# Fitting an antibody to a charged helical face of a DUF4065 protein

The target, a DUF4065 domain-containing protein from Thermoprotei, offers a mostly helical site where basic, acidic and nonpolar side chains lie close together. A binder has to cover the greasy parts without burying a charge that has no partner. The binder here is an antibody Fv.

Target sequence: MSLISLEKLIGYIVSRLGCVHPYRVSRILMLISWRFKEVYNKDLVCFTVEGFEAGYYIPEVSDVIKEGVKKDSCYKRDEVRRCAYYTCGSVDIEDVSIKKIVDSVIEQTKDLGDTDLNRLVIKDPRYNDVLKRKNICT

Starting design: VH: DVHLQESGPGLVKPSQSLSLTCYVTGYSITRILELTWIRQFPGNKLEWMGYIYYEGYINYNPSLKNRISITRDTSKNQFFLKLNSVTAEDTASYYCAAEFIIKGSYETYWGQGTTLTVSS VL: QIVLTQSPAIMSASPGEKVTLTCSASSTPNLQLLYWYQQKPGSSPKLWIYSASNLASGVPARFSGSGSGTSYSLTISSLEAEDGASYFCHQDQAPLLTFGGGTKLEIK

All structures and outcomes are computed, with each change judged from a predicted complex and nothing measured. H: and L: mark the antibody's heavy and light chains, each numbered sequentially, and unprefixed residues belong to the target. Every variant is built on, and compared with, the best design so far, called the baseline.

## 1. L:Leu97Phe

L:Leu97, in CDR-L3, grazes Arg119. In terms of predicted binding, the swap to phenylalanine is a large step backward from the baseline. No reliable bound arrangement emerges, perhaps because the rigid ring fits poorly where leucine sat.

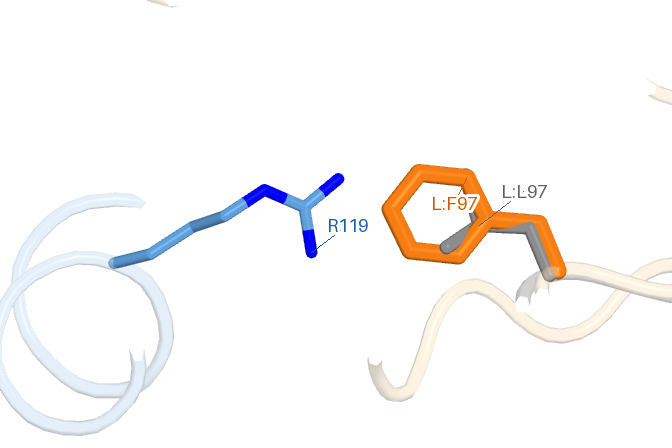
L:Leu97Phe near Arg119, overlaid on the baseline pose, with the old side chain gray, the new one orange and the target blue. Each close-up shows one of several predicted models, with close polar atoms joined by dashes; only those that persist from model to model count as bonds in the text.

## 2. H:Ser105Leu and L:Leu33Pro

H:Ser105, in CDR-H3, has no lasting target contact, while L:Leu33, in CDR-L1, rests against Leu120 and Lys123. Predicted affinity for this variant goes down, and its placement is uncertain. Losing leucine's nonpolar contact is a plausible cause, but the two swaps cannot be separated.

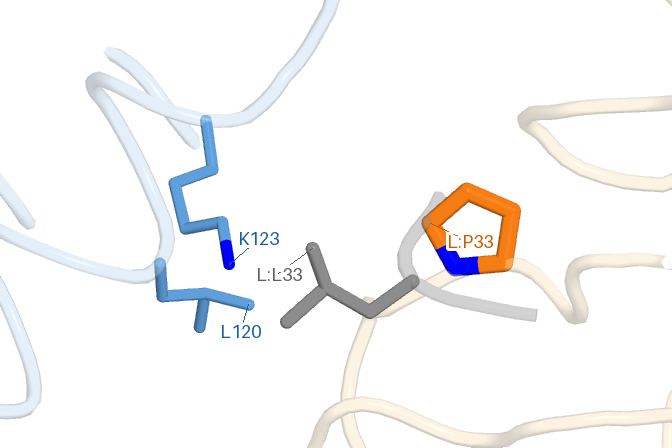
L:Leu33Pro beside Leu120 and Lys123, overlaid on the baseline pose.

## 3. H:Tyr51Ile

H:Tyr51, in CDR-H2, lies against Arg119 and hydrogen-bonds to it. Incorporating isoleucine is expected to reduce affinity sharply. The model cannot settle on a complex. Isoleucine has neither the flat ring nor the hydroxyl, and either could matter beside arginine.

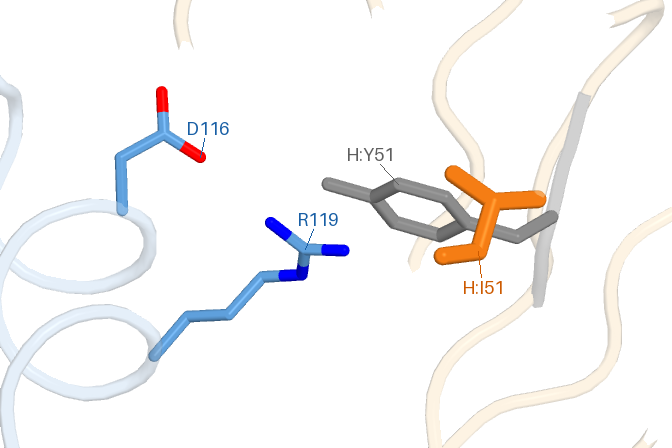
H:Tyr51Ile with Asp116 and Arg119, overlaid on the baseline pose.

## 4. H:Ile102Arg and H:Tyr106Trp

Both swaps fall in CDR-H3, where H:Ile102 makes no consistent target contact and H:Tyr106 only brushes Lys123. In terms of modelled binding, the pair is a large improvement and becomes the baseline.

H:Trp106 now leans on Lys123, while H:Arg102 finds no regular partner. The broader ring may cover lysine's hydrocarbon stem better, but neither swap is tested alone, so the credit belongs to the pair.

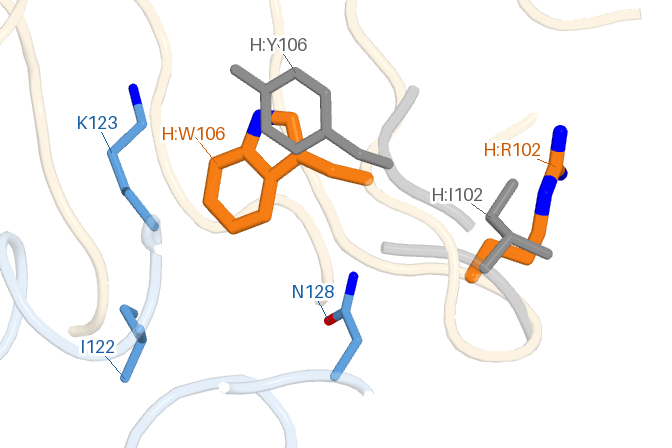
H:Tyr106Trp and H:Ile102Arg with Ile122, Lys123 and Asn128.

## 5. L:Leu96Pro

L:Leu96, in CDR-L3, has no persistent contact with the target. Predicted affinity for the proline variant goes up, and the swap is carried forward.

Proline makes no lasting contact either, yet the interface shifts. H:Tyr51 moves its hydrogen bond from Arg119 to Asp116, H:Asn59 also bonds to Asp116, and L:Asn30 meets Arg35. H:Leu33 loosens from Ala54, and H:Tyr53 from Ile122. Proline restricts the backbone, so it may act indirectly by shaping the loop.

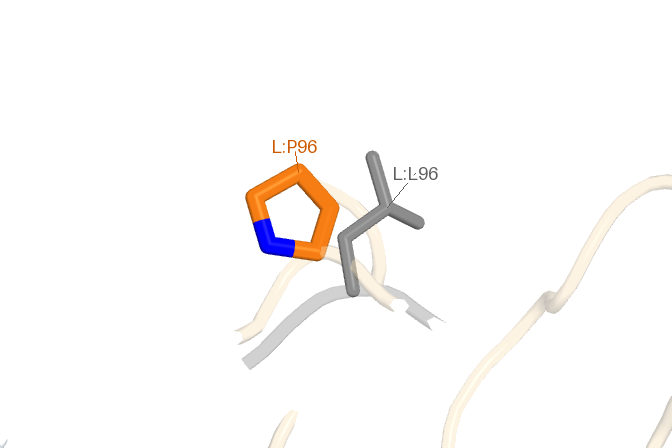
L:Leu96Pro, with no target residue close enough to be drawn.

## 6. H:Tyr51Glu and H:Tyr53Val

In CDR-H2, H:Tyr51 bonds to Asp116 and flanks Arg119, while H:Tyr53 covers Thr115 and Arg119. Incorporating both swaps is predicted to cut affinity steeply, and the baseline stands. No dependable pose results. Two rings leave Arg119 and an acid arrives near Asp116, and either change could be responsible.

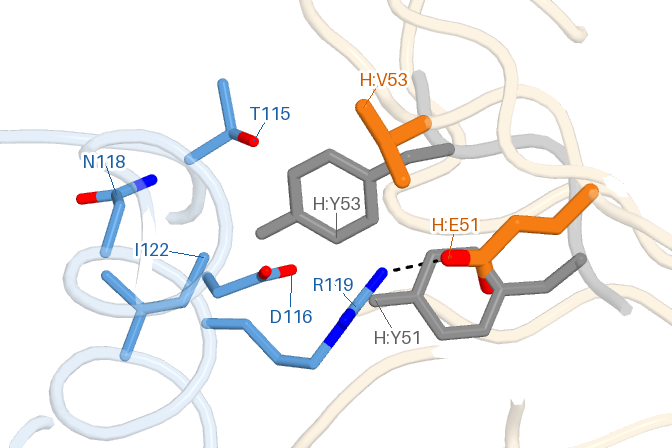
H:Tyr51Glu and H:Tyr53Val with Thr115, Asp116, Asn118, Arg119 and Ile122.

## 7. H:Tyr53Glu

This time H:Tyr53, the ring over Thr115 and Arg119, changes alone. In terms of computed binding, glutamate is a major step backward.

It only skims Thr115 and forms no salt bridge with Arg119. H:Tyr54 gains contact with Phe52, but H:Tyr51, H:Tyr57 and H:Asn59 all lose their hydrogen bonds to Asp116. The ring probably supplies a broad surface that keeps the loop seated, which a negative charge cannot replace.

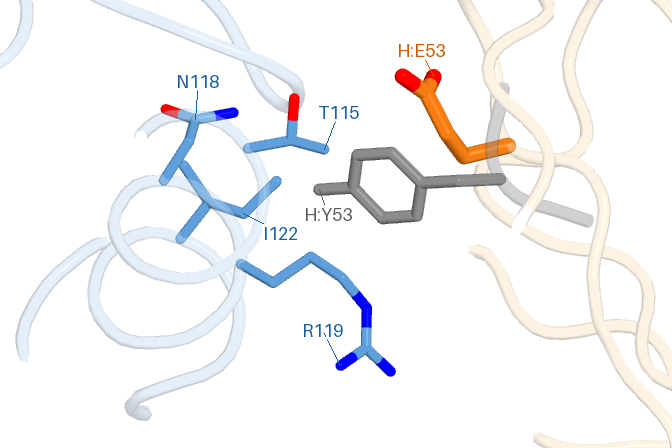
H:Tyr53Glu with Thr115, Asn118, Arg119 and Ile122.

## 8. H:Leu33Ile and L:Asp92Trp

H:Leu33, in CDR-H1, is in faint contact with Ala54. L:Asp92, in CDR-L3, forms salt bridges with Arg119 and Lys123, plus a backbone hydrogen bond to Arg119. Predicted affinity for this variant falls steeply, with no trustworthy docking. Replacing a doubly paired acid with a bulky neutral ring is the likelier cause, though it is not isolated.

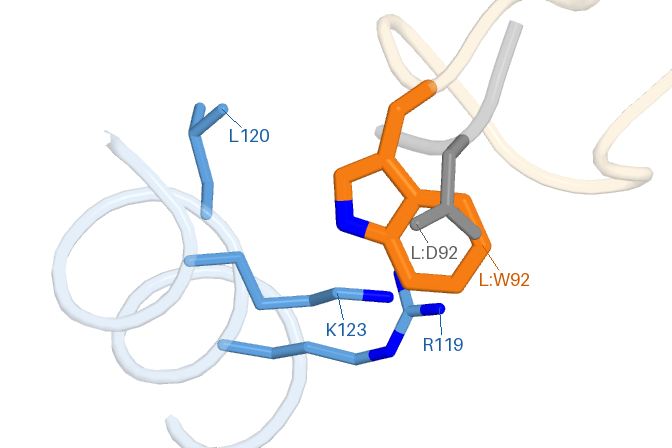
L:Asp92Trp with Arg119, Leu120 and Lys123, overlaid on the baseline pose.

## 9. H:Tyr57Ser and L:Pro29Val

H:Tyr57, in CDR-H2, sits against Thr115 and hydrogen-bonds to Asp116, while L:Pro29, in CDR-L1, grazes Gln108. Incorporating the pair is expected to reduce affinity greatly. The binding mode becomes uncertain. Serine keeps a hydroxyl but may be too short to reach Asp116, and valine could also contribute.

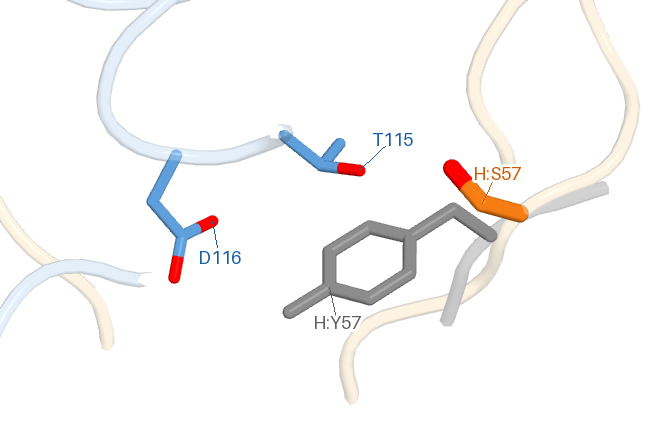
H:Tyr57Ser beside Thr115 and Asp116.

## 10. H:Trp106Gln and L:Asn30His

H:Trp106 lies along Lys123, and L:Asn30, in CDR-L1, touches Arg35. In terms of predicted binding, the pair is neither a clear gain nor a clear loss, so it is not kept.

Histidine holds the Arg35 contact, while glutamine only brushes Lys123. New contacts join H:Leu33 to Lys123, L:Pro29 to Glu107 and L:Gln32 to Asp124. Hydrogen bonds from H:Asn59 to Asp116 and from the H:Gly104 backbone to Asn128 disappear. These changes may offset each other, and tryptophan appears dispensable in this combination.

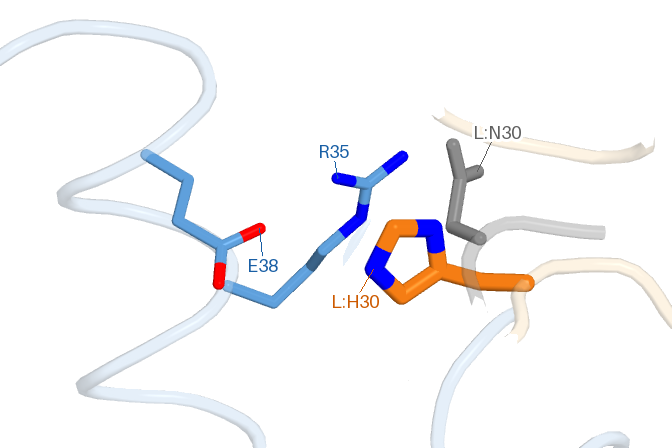
L:Asn30His near Arg35 and Glu38.

## 11. L:Leu97Ala

L:Leu97 still makes only glancing contact with Arg119. Predicted affinity for the alanine variant drops sharply. Alanine does not keep that contact, but so small a loss hardly explains the result. With phenylalanine also faring badly, leucine's size and shape may support the antibody's own structure here.

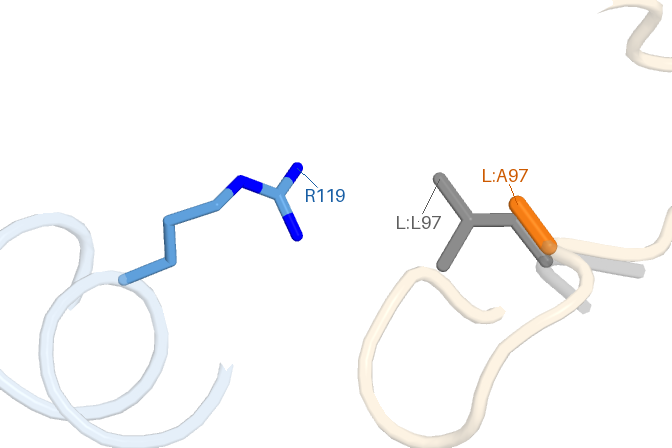
L:Leu97Ala near Arg119.

## 12. L:Pro29Ser

L:Pro29 just reaches Gln108. Incorporating serine is expected to leave affinity about the same, and the baseline is retained. Serine sits closer against Gln108, while the H:Gly104 backbone bond to Asn128 is lost. This peripheral position seems not to require proline.

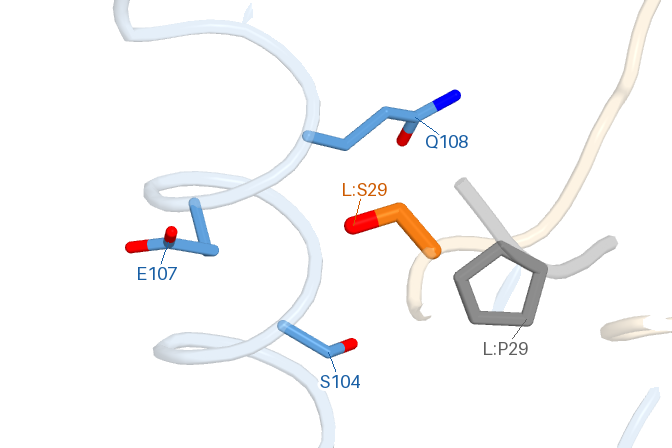
L:Pro29Ser with Ser104, Glu107 and Gln108.

## 13. L:Leu33Asn

L:Leu33 nestles against Leu120 and Lys123. In terms of modelled binding, asparagine is a large step backward, and no convincing complex forms. Its size is similar, but a polar amide probably suits this nonpolar patch poorly. That also fits the earlier decline with proline, which lacks leucine's reach.

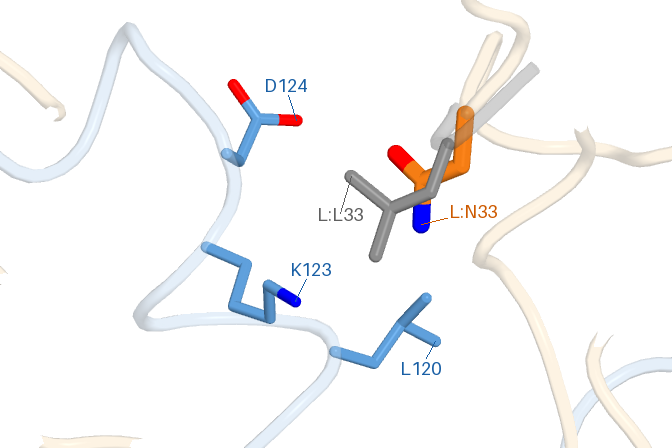
L:Leu33Asn with Leu120, Lys123 and Asp124, overlaid on the baseline pose.

## 14. H:Tyr54Leu

H:Tyr54, in CDR-H2, rests on Ala54 in a target loop. Predicted affinity for the leucine variant stays roughly level, so the swap is not adopted. Leucine keeps the contact, suggesting that nonpolar bulk is enough here.

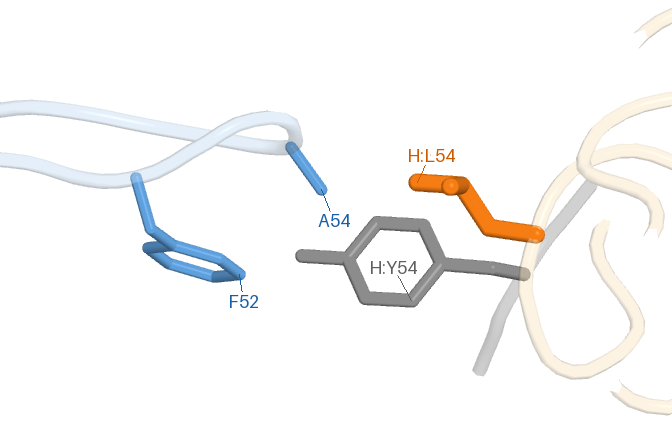
H:Tyr54Leu beside Phe52 and Ala54.

## The resulting design

The best design is variant 5, carrying H:Ile102Arg, H:Tyr106Trp and L:Leu96Pro. Its interface is modelled with confidence, and its predicted binding is far better than at the start.

Final design: VH: DVHLQESGPGLVKPSQSLSLTCYVTGYSITRILELTWIRQFPGNKLEWMGYIYYEGYINYNPSLKNRISITRDTSKNQFFLKLNSVTAEDTASYYCAAEFIRKGSWETYWGQGTTLTVSS VL: QIVLTQSPAIMSASPGEKVTLTCSASSTPNLQLLYWYQQKPGSSPKLWIYSASNLASGVPARFSGSGSGTSYSLTISSLEAEDGASYFCHQDQAPPLTFGGGTKLEIK

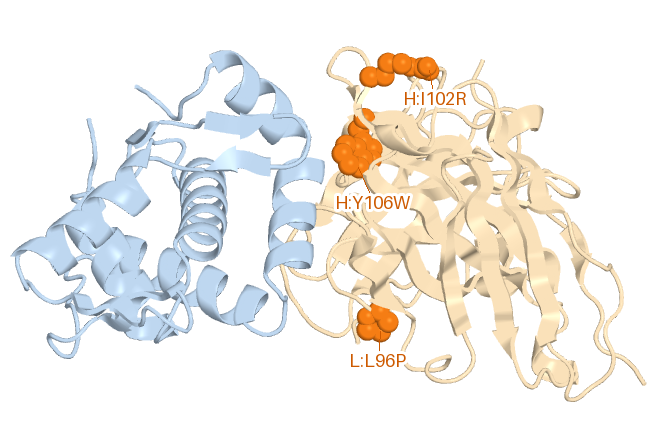
The whole final complex, with the target pale blue, the binder pale orange and side chains that differ from the start as orange spheres.

## What this target wants

The predictions favor a binder centered on the helix from Thr115 to Lys123. Acids pair with its basic residues: H:Glu34 and L:Asp92 with both Arg119 and Lys123, and H:Glu99 with Lys123. These pairings persist from start to finish, though none is tested alone.

Around Thr115, Asp116 and Arg119, the predictions favor rings and hydrogen-bond donors, supplied by H:Tyr51, H:Tyr53 and H:Tyr57. Leu120 and the stem of Lys123 suit a nonpolar partner such as L:Leu33. Residues with little direct contact also count, with L:Pro96, L:Leu97 and the H:Arg102 and H:Trp106 pair all favored. There is more latitude at H:54 and L:29 and, when changed together, at H:106 and L:30.

The predictions argue against trading the central tyrosines for smaller or acidic residues, putting a polar amide at L:33, enlarging or shrinking L:Leu97 and, less certainly, giving up the charge of L:Asp92.